Student: The binder covers a mostly helical surface of Cmr5, a CRISPR type III-B/RAMP module-associated protein from Thermobifida.

The target sequence is: MAERVDQQMAAQAEKVIGPLVTDPQLAQRIRTRMRQFPMRLRSSGLVAAFAFAESKSGSADPLEQAYSRLCKAIIEHAAKRKLLPGLTPQSTPREFLDVLTKADLPTHSRLSAEIDLLAGWLSRIAEARYGKLAAAATEHANQENPGESADSDTGEERE

The starting 64-residue minibinder is: SDDEEFDREWEELLAQLDDEDFRILAKVALEFVEAAKKNGTFDEREFFRAVKRRIREDRRRRRR

Structure prediction before any mutation:
Amino acid sequence: MAERVDQQMAAQAEKVIGPLVTDPQLAQRIRTRMRQFPMRLRSSGLVAAFAFAESKSGSADPLEQAYSRLCKAIIEHAAKRKLLPGLTPQSTPREFLDVLTKADLPTHSRLSAEIDLLAGWLSRIAEARYGKLAAAATEHANQENPGESADSDTGEERE
Amino acid sequence: SDDEEFDREWEELLAQLDDEDFRILAKVALEFVEAAKKNGTFDEREFFRAVKRRIREDRRRRRR
């Protein structure tokens, strides 16, 4: 059912983004990358978009981790949906690209269509997380000026 | 401009890929990812140029 696949994609997108979104500045950077990926997918194709993401993946910082999680989510989705023969959810990015060297165009087209939907969920969830943290940061910053708040309450200058 | 011409050429190439061309695209992608892991840079323009060159060379070899 289309509803079940959407639930799986949404859960995967939360798994990619949720653990990394710890502050509004990082959330903004992750949001930017999650918005760029579907644009790259549409303009350059799945192979080029995946290769770019994998080239930026790693463990050194949260942005590298975001790309690593993105690549892992693509591989897991393709394996669970059985979109590529010989792929498992534990396959490496190198193994994923190697399997693509043997795929035909109809298989690639089906995979690309499903990954475009997953990228949409990633973009939506990254946007929502950024919006929530940005709003909270604004309210927190107002509370972190106790002198100004105290000035307002104590009636010093009215400031 | 060079950016607009590059984008148009890449779009034309993608629209015309056959199965063998696509396999070349994927092989070049694997090579570039491995190089980027060592050298830290994935240059998309150089990637697309390498793909185009390899596809053209492969097509010429097949016709001999």
């Amino acid at each position: 059912m289309a509803e079940r696949v959407d639930q799986q994609m949404a859960a995967q997108a939360e798994k990619v983004i949720g653990p990394l979104v710890t502050d509004p500045q990082l959330a903004q950077r992750i949001r930017t990358r999650m918005r760029q990926f579907p644009m790259r997918l549409r303009s350059s194709g799945l192979v080029a978009a995946f290769a770019f993401a994998e080239s930026k993946s790693g463990s050194a910082d949260p942005l590298e981790q975001a790309y690593s999680r993105l690549c892992k989510a693509i591989i897991e989705h393709a394996a669970k949906r059985k979109l590529l023969p010989g792929l498992t959810p534990q396959s490496t990015p190198r193994e994923f690209l190697d399997v693509l060297t043997k795929a035909d165009l109809p298989t690639h087209s089906r995979l690309s269509a499903e990954i475009d939907l997953l990228a949409g969920w990633l973009s939506r969830i990254a946007e929502a997380r950024y919006g929530k943290l940005a709003a909270a940061a604004t309210e927190h910053a107002n509370q972190e000026n106790p002198g100004e708040s105290a000035d307002s309450d104590t009636g010093e200058e009215r400031e | 401009s060079d950016d607009e011409e590059f984008d148009r050429e890449w779009e034309e190439l993608l629209a015309q890929l056959d199965d063998e061309d696509f396999r070349i695209l994927a092989k070049v992608a694997l090579e570039f990812v491995e190089a980027a892991k060592k050298n830290g840079t994935f240059d998309e323009r150089e990637f697309f140029r390498a793909v185009k060159r390899r596809i053209r060379e492969d097509r010429r070899r097949r016709r001999r």

How do they fit together?

Tutor: The binder's second helix lies across a hydrophobic patch formed by target Val47, Leu97, Leu100 and Leu105, with target Glu54 and Arg94 nearby. Its first helix touches target Ser44, and its third reaches target Arg40, Ala48 and Phe52. All structures and outcomes here are computed predictions, with no laboratory measurement behind them.

Student: What does Glu11Gln/Phe22Tyr do to the binder?

Tutor: It is predicted to be helpful and becomes the current lead. In the first helix, Glu11 has no steady contact, whereas Gln11 rests on target Ser43 and hydrogen-bonds to the backbone there and at Arg42. In the second, Tyr22 keeps phenylalanine's contacts with target Leu105 and His108 but loses Val47 and Leu100. The new hydrogen bonds may explain the gain, though neither mutation is tested alone.

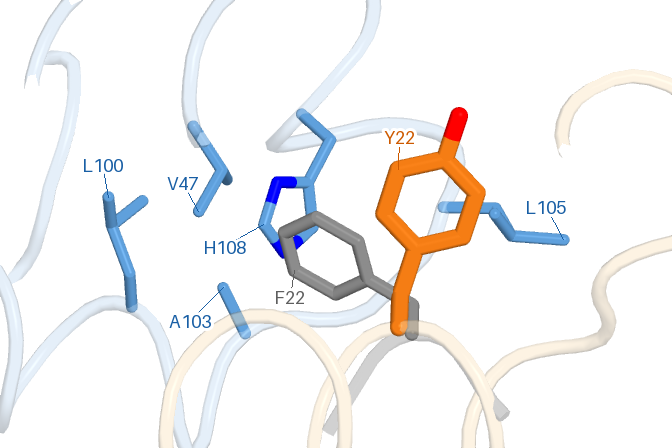
Phe22Tyr near target Val47, Leu100, Leu105 and His108, with the old side chain gray, the new one orange and target residues blue. These views use one predicted model apiece and draw its polar contacts as dashes; the text follows the consensus of the predictions, so the two can differ.

Student: Building on that, what about Leu14Gln/Leu25Ala?

Tutor: This mutant comes out far behind in the prediction. Gln14 trades packing against target Ser44 for a hydrogen bond to its backbone, while Ala25 hardly reaches target Val47, which leucine covers. Binder Gln11 also loses contacts. Removing two leucines probably costs more hydrophobic packing than new contacts repay.

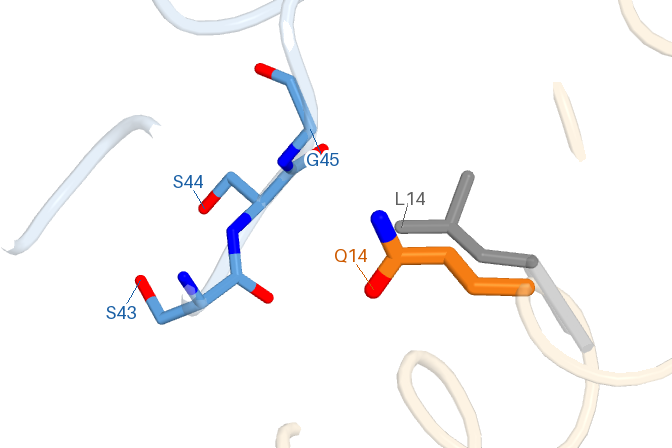
Leu14Gln beside target Ser43, Ser44 and Gly45.

Student: And Lys37Ser?

Tutor: It is predicted to be harmful. Lys37, in the second helix, forms a salt bridge with target Glu54. The short, neutral serine hydrogen-bonds to target Arg94 instead, apparently a poor substitute for the charge pair.

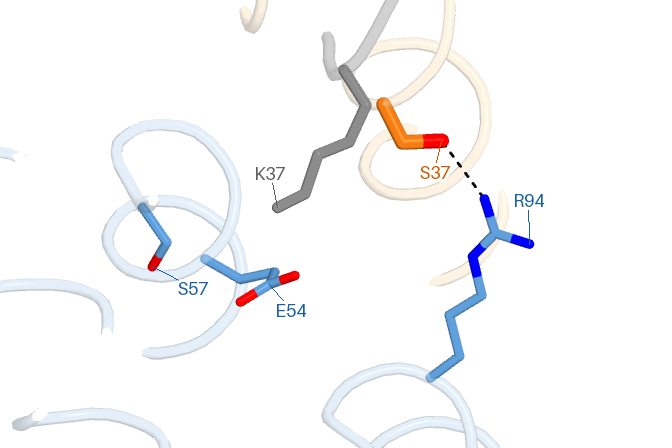
Lys37Ser with target Glu54, Ser57 and Arg94.

Student: How does Leu30Met/Lys37Tyr fare?

Tutor: The pair is predicted to be strongly deleterious. In the current lead, Leu30 lies against target Arg94 and Leu97. The mutant has no reliable placement on the target, so its contacts are unknown. Tyrosine cannot form the Glu54 salt bridge, but methionine may share the blame.

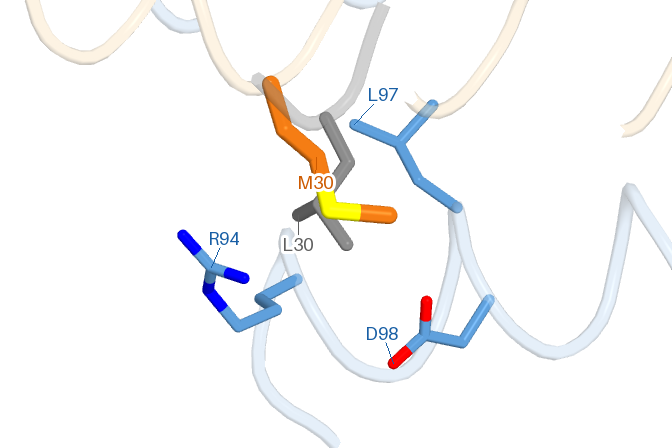
Leu30Met near target Arg94, Leu97 and Asp98.

Student: What happens with Ala26Met/Lys37Arg?

Tutor: It comes out well behind, with the binder's position uncertain. Arginine preserves the positive charge at 37, though in a different shape. Ala26, in the second helix, sits against target Leu100 and Thr101, where methionine may not fit. Either change could be responsible.

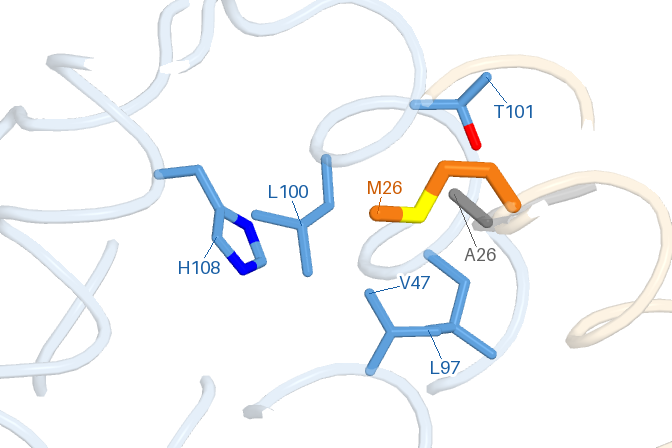
Ala26Met among target Val47, Leu97, Leu100 and Thr101.

Student: What about Leu30Phe?

Tutor: The prediction puts it behind the current lead. Phenylalanine touches the same target residues as leucine, Arg94 and Leu97, so the contacts don't explain the loss. Perhaps the rigid ring fits less comfortably.

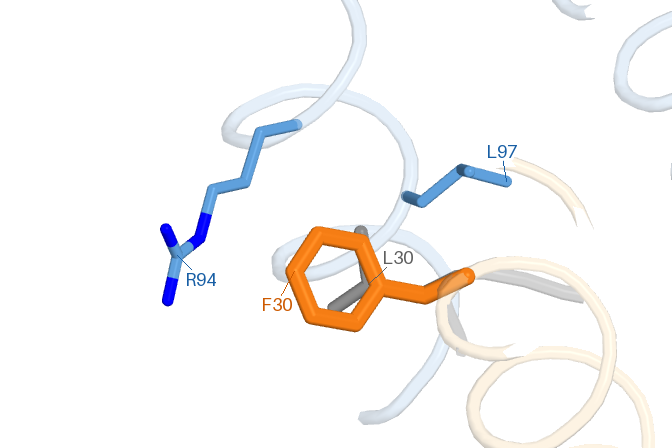
Leu30Phe against target Arg94 and Leu97.

Student: And Ala26Leu?

Tutor: It is predicted to be very harmful, and no dependable bound arrangement emerges. This single change suggests that alanine's small size lets the helix lie close to target Leu100 and Thr101. Crowding would also fit the mutant carrying Met26.

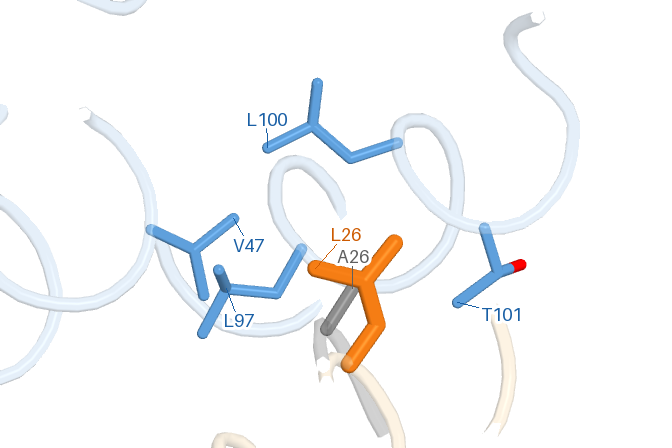
Ala26Leu facing target Val47, Leu97, Leu100 and Thr101.

Student: What does Leu14Lys/Ala29Pro do?

Tutor: This pair falls far behind in the prediction, which cannot settle where the binder sits. Lysine puts a charge where Leu14 rests on target Ser44. Ala29 only grazes target Val47, Ala51 and Leu97, but proline lacks a backbone hydrogen-bond donor and could distort the second helix.

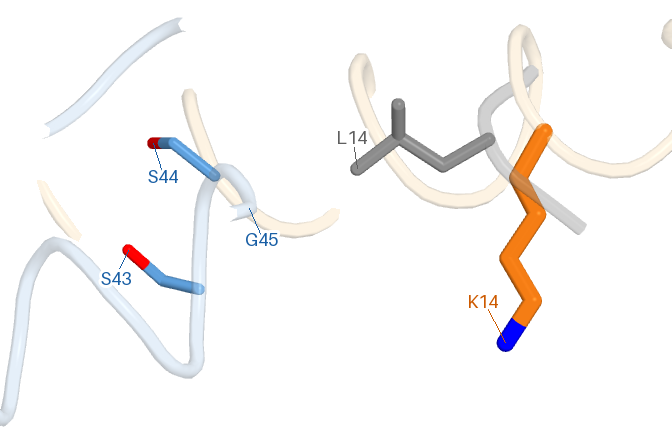
Leu14Lys, laid onto the earlier design's pose, near target Ser43, Ser44 and Gly45.

Student: How about Leu30Val?

Tutor: That is predicted to be neutral, so the current lead stays. Valine still reaches target Arg94 and Leu97, suggesting that a smaller aliphatic side chain is enough.

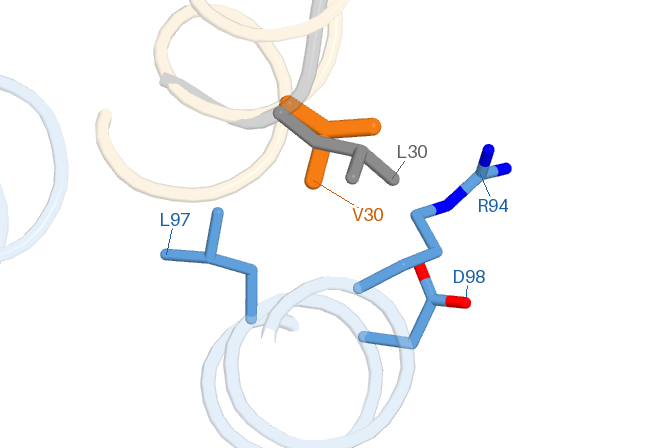
Leu30Val with target Arg94, Leu97 and Asp98.

Student: And Asp18Pro/Arg23Tyr?

Tutor: The mutant is predicted to be highly deleterious and cannot be placed with confidence. In the current lead, Asp18 skims target Leu105 from the loop before the second helix, and Arg23 leans on target Thr101. Proline might reshape the loop, or tyrosine might fit badly.

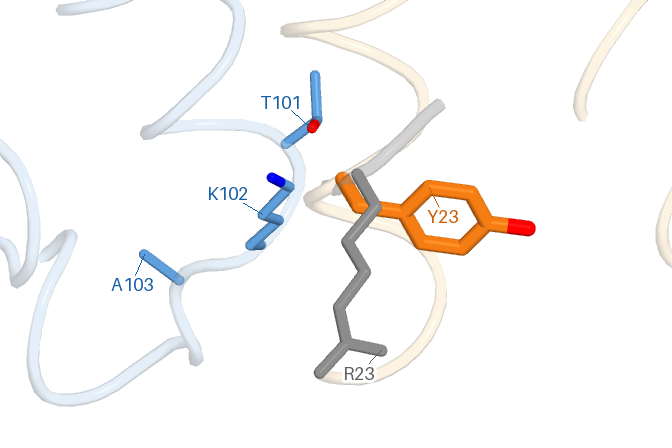
Arg23Tyr near target Thr101, Lys102 and Ala103.

Student: What about Leu30Ile?

Tutor: It comes out ahead in the prediction and becomes the current lead. Isoleucine keeps target Arg94 and Leu97 and adds Asp98. It is leucine's size but branches nearer the backbone, so shape is the likely advantage. Valine shares that branching but may be too short to gain from it.

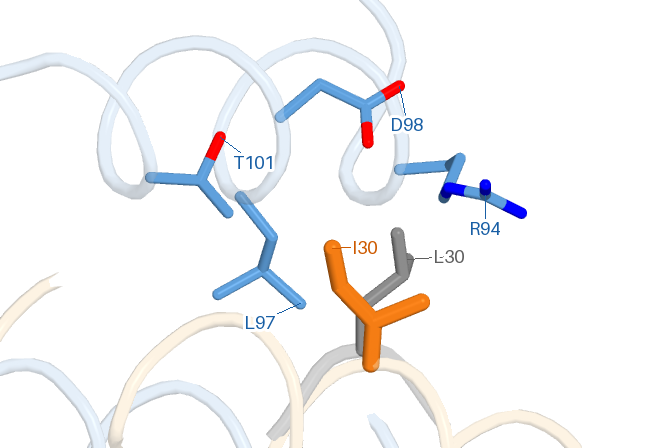
Leu30Ile beside target Arg94, Leu97, Asp98 and Thr101.

Student: How does Leu25Tyr/Asp43Ser fare?

Tutor: It is predicted to be strongly beneficial, and both mutations join the current lead. Leu25 packs against target Val47, while Tyr25 covers Val47 and Ala48 and hydrogen-bonds to the target backbone at Ser44 and Ala48. A ring tipped with a hydroxyl can do both jobs. In the loop before the third helix, binder Asp43 has no stable partner, but its serine replacement hydrogen-bonds to the backbone of target Glu159, at the acidic C-terminus. Binder Phe6 and Asp7 also gain contacts, while Trp10 and Gln11 each lose a hydrogen bond. The credit cannot be divided between the mutations.

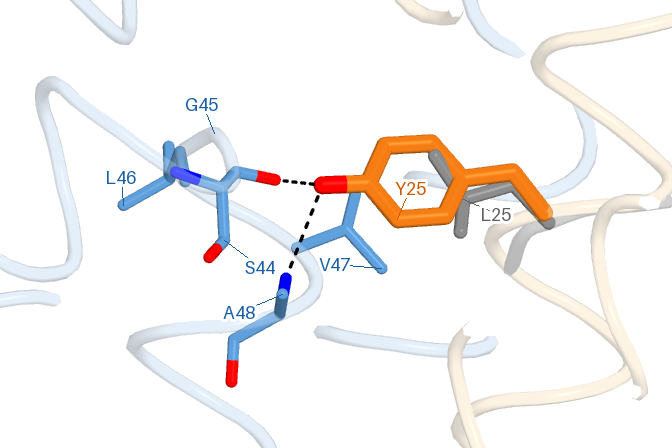
Leu25Tyr with target Ser44, Gly45, Val47 and Ala48.

Student: What happens with Leu17Phe/Val33Pro?

Tutor: The prediction puts it far behind. Loop residue 17 only brushes target Leu105 either way. Pro33 keeps valine's contact with target Ala51 but exchanges Glu54 for Ser55, and binder Trp10 loses its packing on target Ala48. Proline may bend the second helix, although Phe17 could contribute.

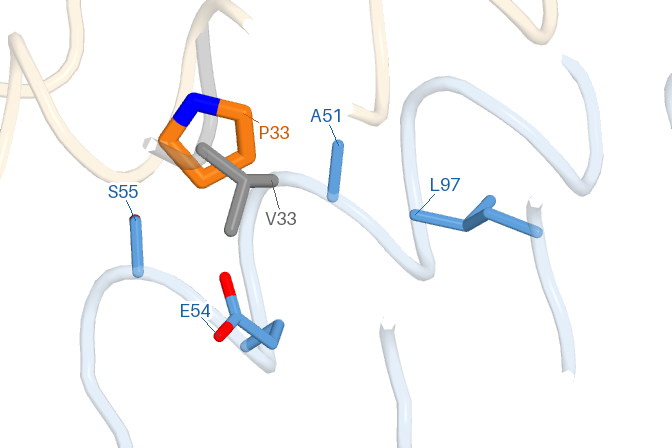
Val33Pro near target Ala51, Glu54, Ser55 and Leu97.

Student: And Phe47Met?

Tutor: It is predicted to be harmless, with no gain, so Phe47 stays. Both side chains reach target Ala48 from the third helix, suggesting that the ring is dispensable.

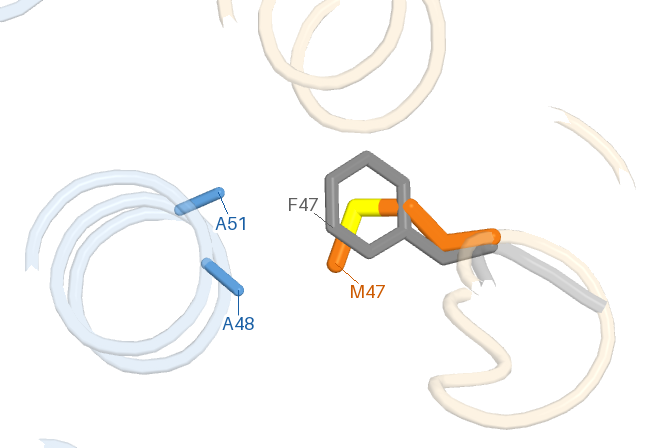
Phe47Met beside target Ala48 and Ala51.

Student: What does Lys37Met do?

Tutor: A large loss is predicted, leaving the bound arrangement unresolved. Methionine has roughly lysine's reach but no charge to pair with target Glu54. Alongside the serine result, that suggests the salt bridge matters.

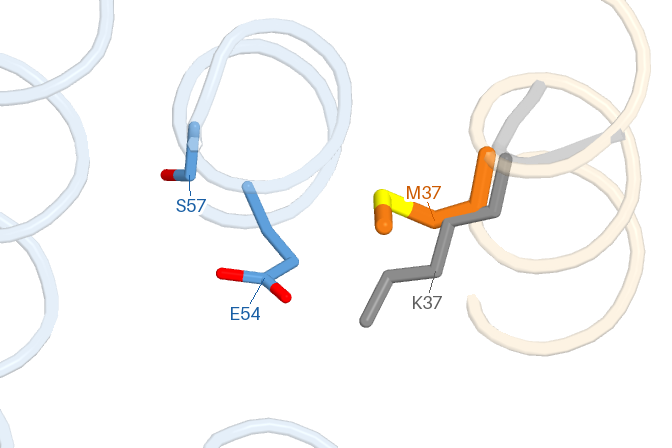
Lys37Met, laid onto the earlier design's pose, near target Glu54 and Ser57.

Student: How about Tyr22Arg/Lys37Asn?

Tutor: Together they are predicted to be very harmful, with no trustworthy model of the complex. Arginine replaces the ring lying on target Leu105 and His108, and asparagine removes the charge facing target Glu54. Their separate costs are unknown.

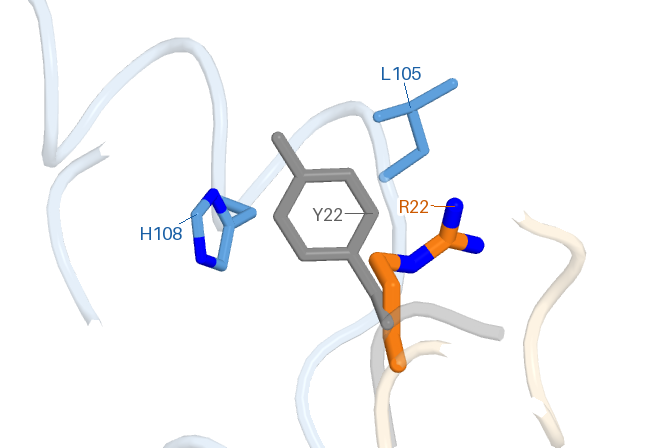
Tyr22Arg near target Leu105 and His108.

Student: And Tyr25Asn/Glu34Asp?

Tutor: This mutant comes out far behind in the prediction. Asn25 still touches target Val47 but loses the Ala48 packing and tyrosine's backbone hydrogen bonds. Binder Phe6 and Asp7 lose contacts too. Asp34, in the second helix, keeps glutamate's salt bridge with target Arg94, so position 25 is the likelier cause, though it is not isolated.

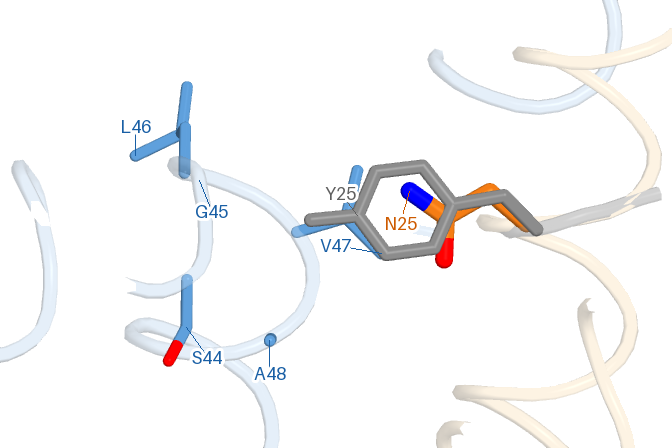
Tyr25Asn with target Ser44, Gly45, Val47 and Ala48.

Student: What about Asp18Glu/Arg23Ala?

Tutor: The pair is predicted to be neutral and is not carried forward. Glu18, like aspartate, hardly meets target Leu105. Ala23 gives up most of arginine's contact with target Thr101, which therefore seems expendable.

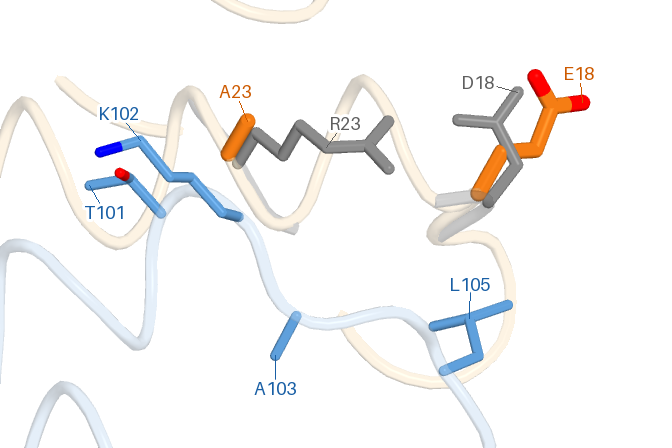
Arg23Ala and Asp18Glu near target Thr101, Lys102, Ala103 and Leu105.

Student: Which design is best overall?

Tutor: The one carrying Glu11Gln/Phe22Tyr/Leu25Tyr/Leu30Ile/Asp43Ser. It comes out far ahead of the start, with a confidently predicted interface.

Its sequence is: SDDEEFDREWQELLAQLDDEDYRIYAKVAIEFVEAAKKNGTFSEREFFRAVKRRIREDRRRRRR

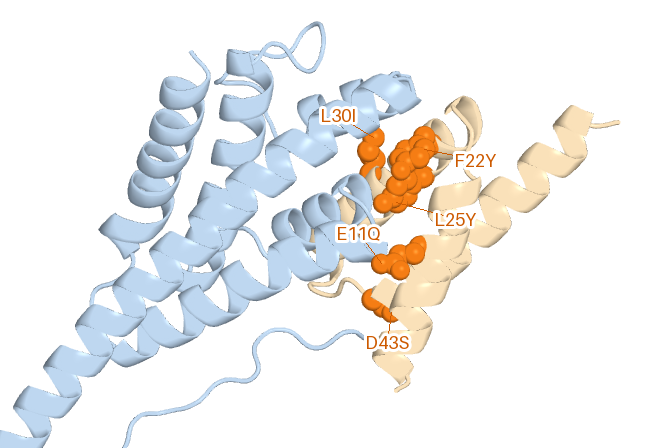
The whole final complex, with the target pale blue, the binder pale orange and side chains that differ from the start as orange spheres.

Student: So what does this target want from a binder?

Tutor: The predictions favor a closely fitting second helix. That means a small residue at binder position 26 against target Leu100 and Thr101, a branched aliphatic at 30 against target Arg94 and Leu97, preferably isoleucine, and lysine at 37 opposite target Glu54. They also favor tyrosine at 25, covering target Val47 and Ala48 and hydrogen-bonding to the backbone, though that gain comes jointly with binder Ser43. Likewise, Tyr22 on target Leu105 and His108 is supported only together with Gln11.

Binder Trp10 and Leu14 cover target Ser44, and binder Glu34 and Glu44 pair with target Arg94 and Arg40, respectively, but their individual worth is untested. Binder positions 18, 23 and 47 tolerate some substitutions.

The predictions argue against bulk at 26, phenylalanine at 30 and losing the charge at 37. Less certainly, because these changes come in pairs, they discourage shrinking 25, making 14 polar or putting proline in or just before the second helix.